# Design review: a minibinder for a MazG domain protein

The target is a bacterial NTP pyrophosphohydrolase MazG putative catalytic core domain-containing protein.

Target sequence: MDSGVYAAEECAELIKELMKEQRGKGSRESLVEEACDVLLTTAILLKKHGVEKDEIENRIRFKASKALERWQDSGEV

Starting binder: SRPEMVEAIVRALRAVWDVADEADRDLQRLDREGQYRRLPSLERYHPRVRRAASGAVSVITRVARAAQ

All structures and effects on binding described here are computed rather than measured.

## Y36->R

What Y36->R does, basically, is leave predicted binding as it was. Both tyrosine and arginine at this binder loop position only graze target M1, so there seems little to gain or lose. The starting binder remains the parent sequence.

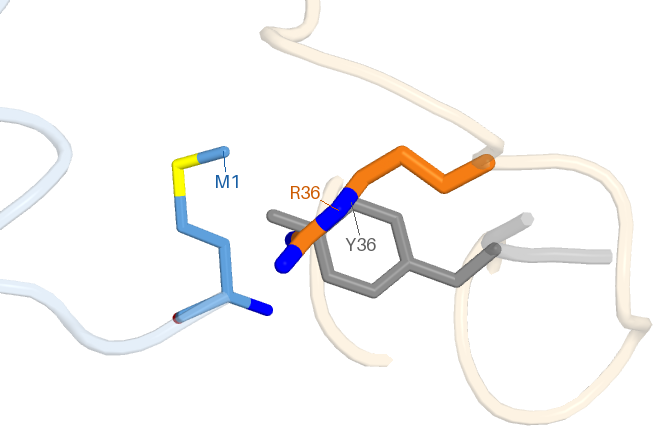
Y36->R beside target M1, with the old side chain gray, the new one orange and target residues blue. Here and below, any dashes link polar atoms that lie close in one sampled model; only those that persist from model to model count as bonds in the text.

## L39->W

Let's talk about L39->W. It is predicted to help binding. This loop residue rests against target M1 and Y6 before and after, and the larger ring may cover them more fully. Binder I9 also gains a contact with target L68. This candidate becomes the parent sequence.

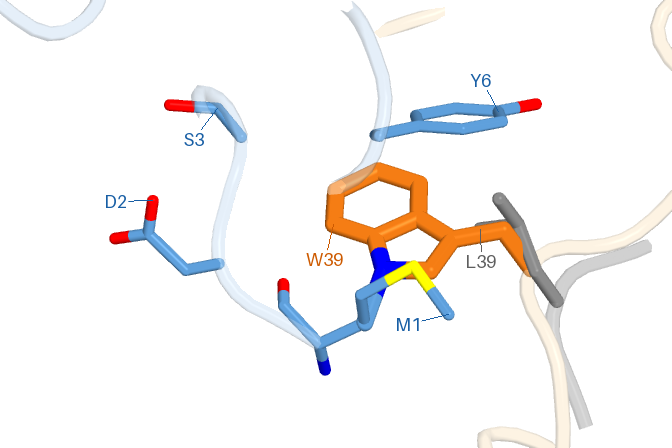
L39->W with target M1, D2, S3 and Y6.

## E7->Q and R14->H

With E7->Q and R14->H, predicted affinity falls sharply. In the binder's first helix, E7 forms a salt bridge with target R61, and R14 forms one with target E57. Both become hydrogen bonds, and nearby packing against target A64, S65 and E69 is lost. Charge pairing probably matters here, though the two effects cannot be separated.

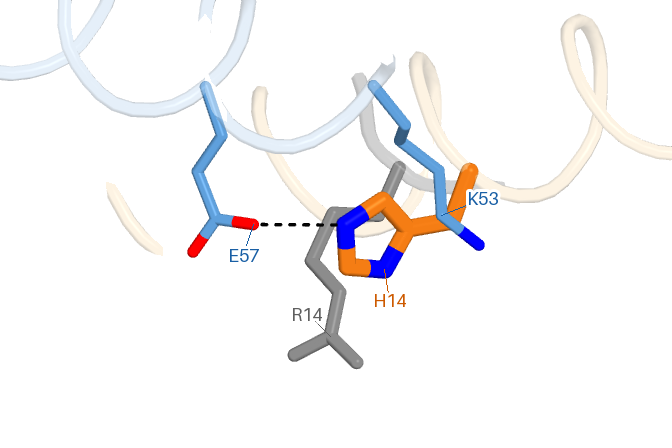
R14->H with target K53 and E57.

## Y36->R on the W39 background

Y36->R, applied to the binder carrying W39, yields a candidate predicted to be about equivalent to the parent sequence. Neither side chain holds a lasting contact with the target, and the mutation is not kept.

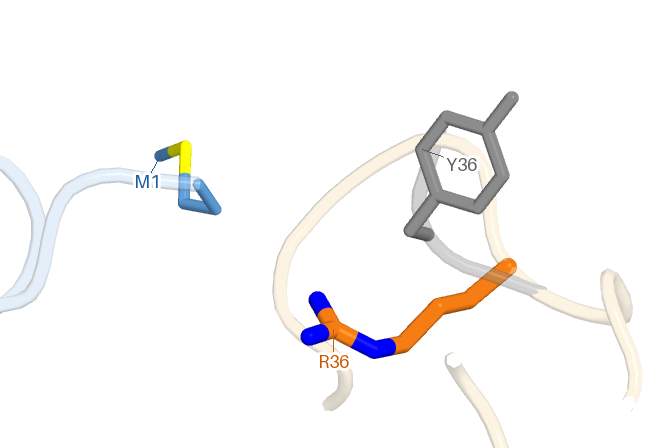
Y36->R near target M1.

## L42->I and V49->L

The pair L42->I and V49->L appears highly detrimental to modelled binding. Binder loop residue L42 lies against target Y6 and L40, whereas isoleucine holds neither. In the binder's second helix, position 49 keeps target C36 but loses L40. Poorer coverage of this hydrophobic patch is a plausible cause.

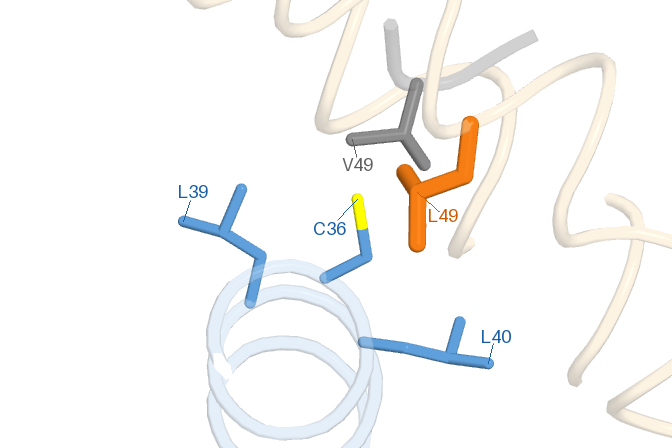
V49->L with target C36, L39 and L40.

## W39->L and H46->S

The W39->L and H46->S variant's predicted affinity decreases greatly, and it cannot be placed reliably on the target. In the parent sequence, loop residue H46 touches target E33 and C36 and hydrogen-bonds to D37. Serine may be too short to do this, but the candidate also gives up the favorable tryptophan against target M1 and Y6.

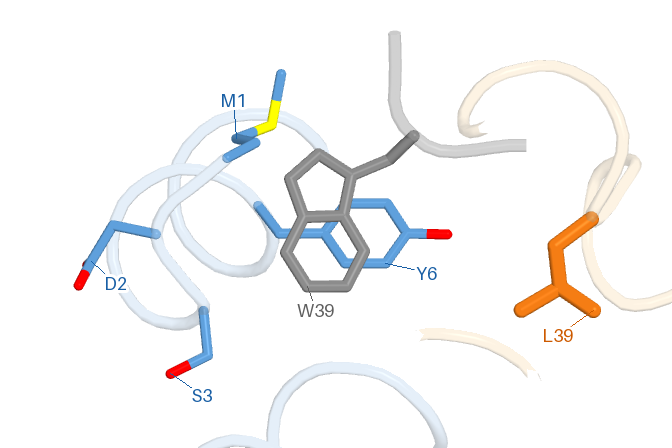
W39->L with target M1, D2, S3 and Y6, the variant overlaid on the earlier design's pose.

## D21->P and W39->L

What D21->P and W39->L do together is reduce predicted binding. Proline still touches target K47 but cannot keep the aspartate's salt bridge, and it may strain the binder's first helix. The leucine loses contact with target M1 and Y6. New packing elsewhere apparently does not compensate.

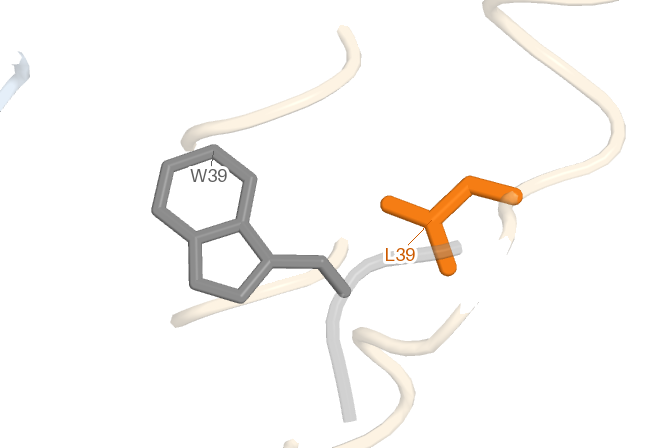
W39->L, with the old binder overlaid on the new pose and no target residue close enough to draw.

## L42->I

Let's talk about L42->I alone. It badly hurts predicted binding. Contacts with target Y6 and L40 again disappear, and binder V19 also loses target L40. The two side chains are similarly hydrophobic, so isoleucine's branching near the backbone is the likely problem. This mutation could suffice to explain the earlier loss alongside V49->L.

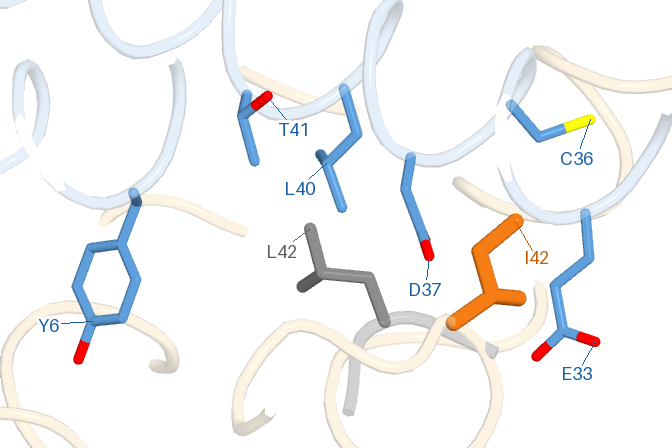
L42->I with target Y6, E33, C36, D37, L40 and T41.

## R2->W and H46->M

With R2->W and H46->M, computed affinity falls steeply, and no dependable binding arrangement emerges. In the parent sequence, R2 starts the first helix, lying against target L68 and E69 and hydrogen-bonding to Q72. Tryptophan may fit poorly there, while methionine cannot reproduce the histidine's hydrogen bond to target D37. Neither mutation is tested alone.

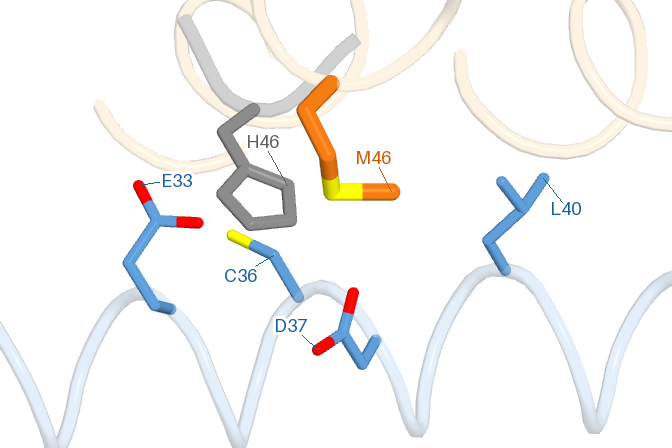
H46->M with target E33, C36, D37 and L40.

## W17->V and L42->Y

W17->V and L42->Y, applied to the parent sequence, yield a much looser predicted binder. From the binder's first helix, W17 spans target A43, L46, K47, K53 and I56, while the small valine reaches only I56. Tyrosine at 42 gives up target Y6 and L40 and merely brushes D37. Either loss of packing could contribute.

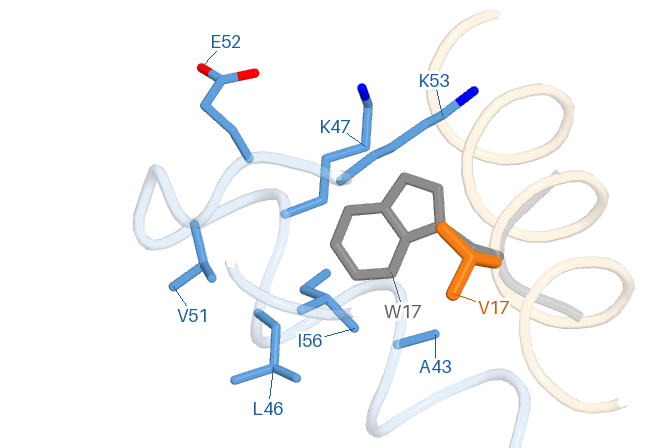
W17->V with target residues including A43, L46, K47, K53 and I56.

## V6->D and D24->I

The combination of V6->D and D24->I appears very harmful to predicted binding and leaves the binder's placement uncertain. Both sit in its first helix. Aspartate brings a charge to where valine nestles against target R61, A64 and S65. Isoleucine, beside target I44, cannot keep the salt bridge to K48. Both look chemically mismatched.

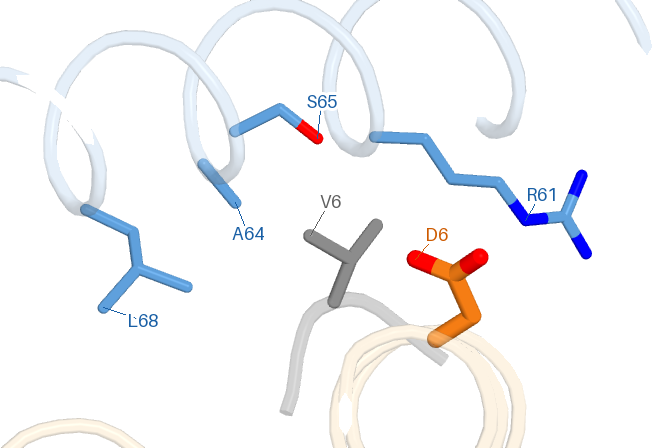
V6->D with target R61, A64, S65 and L68.

## E7->A

The E7->A variant's predicted affinity decreases. Short, uncharged alanine loses the salt bridge to target R61 and makes no lasting contact in its place. This single mutation supports the idea that the charge pair is useful.

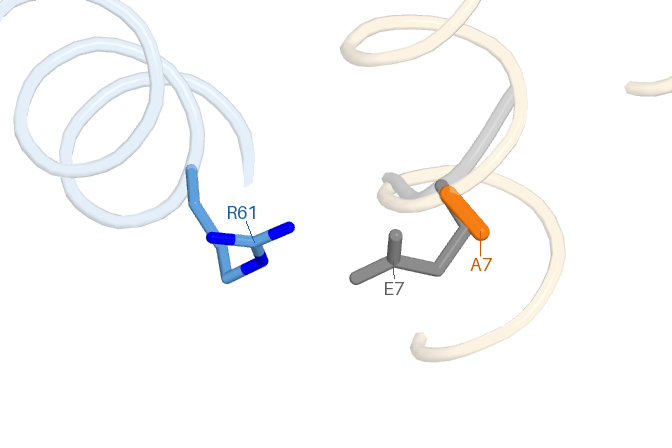
E7->A with target R61.

## M5->L and Q28->R

What M5->L and Q28->R do, basically, is reduce modelled binding. In the first helix, leucine sits more firmly on target L68 than methionine does, but binder I9 loses that same partner. Arginine puts a positive charge near target K48, which glutamine only skims. Repulsion may contribute, although the pair leaves the cause open.

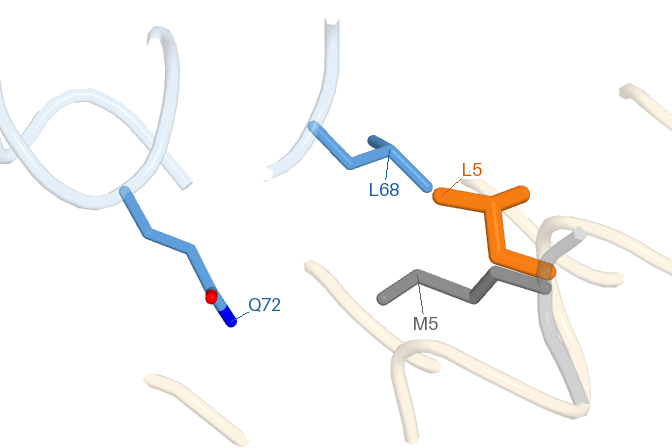
M5->L with target L68 and Q72.

## V10->D

Let's talk about V10->D. It is predicted to hurt binding severely, with no trustworthy model of the complex. Valine in the binder's first helix fits against target E57 and R61. Aspartate probably pays for partly burying a charge beside E57, despite the nearby arginine.

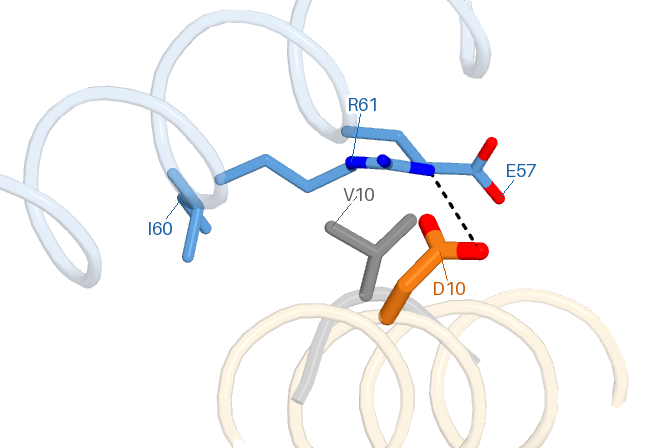
V10->D with target E57, I60 and R61.

## D21->E and L27->Y

With D21->E and L27->Y, both in the first helix, expected affinity falls a long way. Glutamate keeps the charge but loses the salt bridge to target K47. Binder D24 takes up that bridge and leaves target I44. Tyrosine trades faint contacts with target Y6 and I44 for one with M1. These modest changes do not clearly explain so large a loss.

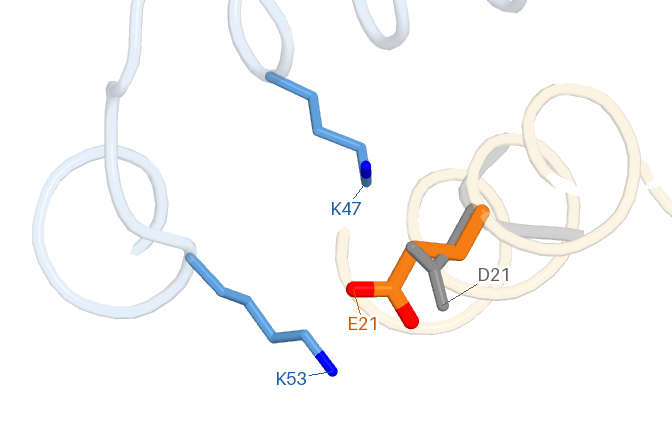
D21->E with target K47 and K53.

## Y36->R and S54->R

Y36->R and S54->R, applied together, yield a much tighter predicted binder. Neither original residue engages the target steadily. Now the binder shifts: its R36 lies against target M1 and Y6 and forms a salt bridge with E9, while its R54, in the second helix, pairs with target E33 and touches C36.

Since Y36->R alone changes little, S54->R seems necessary for the gain. Whether it suffices or works jointly with R36 is untested. Both mutations join W39 in the new parent sequence.

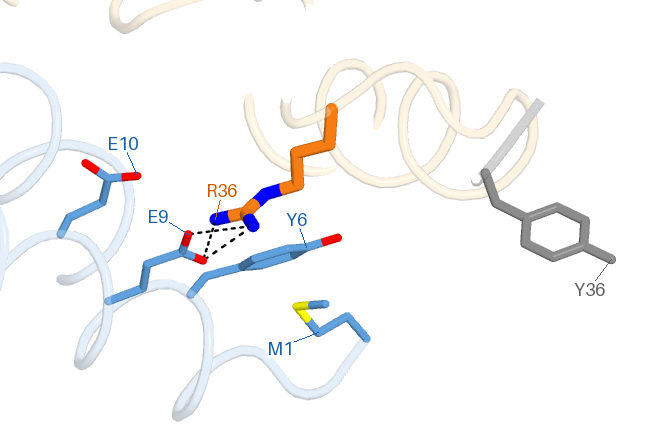
Y36->R with target M1, Y6, E9 and E10, the old binder overlaid on the new pose.

## V49->Y

V49->Y appears largely inconsequential for predicted binding. Both side chains rest on target L40, suggesting room for a ring in this pose. Binder L42 gains target L40 while binder Y45 loses it, and such exchanges may cancel out. The parent sequence keeps valine.

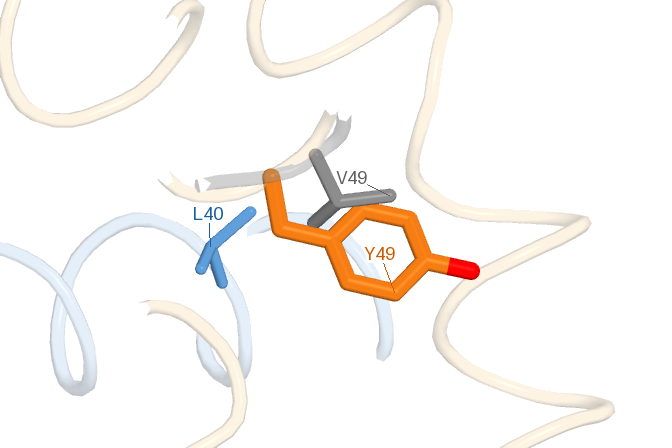
V49->Y with target L40.

## The design with Y36->R, L39->W and S54->R

The best design carries these three mutations. It has a confidently modelled interface and is predicted to bind far better than the starting binder.

Final sequence: SRPEMVEAIVRALRAVWDVADEADRDLQRLDREGQRRRWPSLERYHPRVRRAARGAVSVITRVARAAQ

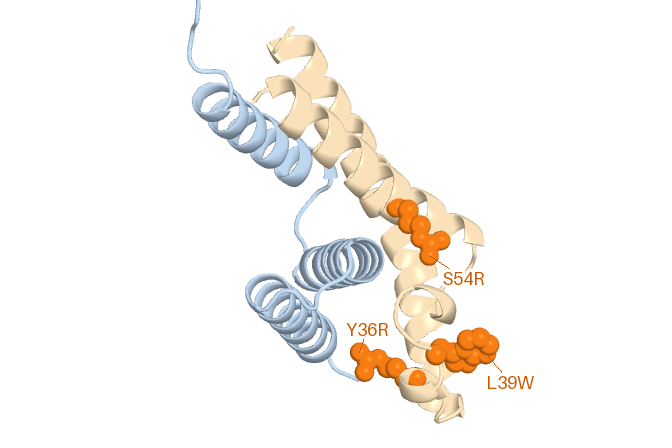
The whole final complex, with the target pale blue, the binder pale orange and the side chains from Y36->R, L39->W and S54->R as orange spheres.

## What this target wants from a binder

The predictions favor a first helix with a nonpolar face, formed by binder V6, I9, V10, L13, V16 and a large W17. Among these, only V10 is tested alone. Complementary charges flank that face: binder E7 pairs with target R61, binder R14 with target E57, and binder D18, D21 and D24 with target K53, K47 and K48, respectively.

They also favor arginines together at binder positions 36 and 54, reaching target E9 and E33. Before the pose shifts, binder position 39 prefers tryptophan to leucine, position 42 prefers leucine to isoleucine, and both candidates replacing H46 fare poorly. These preferences may not transfer, since binder W39 and H46 make no steady contact in the final model. There, position 49 accepts valine or tyrosine against target L40.

The predictions argue against putting charge into the nonpolar face or removing the flanking salt bridges. Less certainly, because the evidence comes from paired mutations, they discourage shrinking binder W17, placing proline within the first helix and setting a positive charge beside target K48.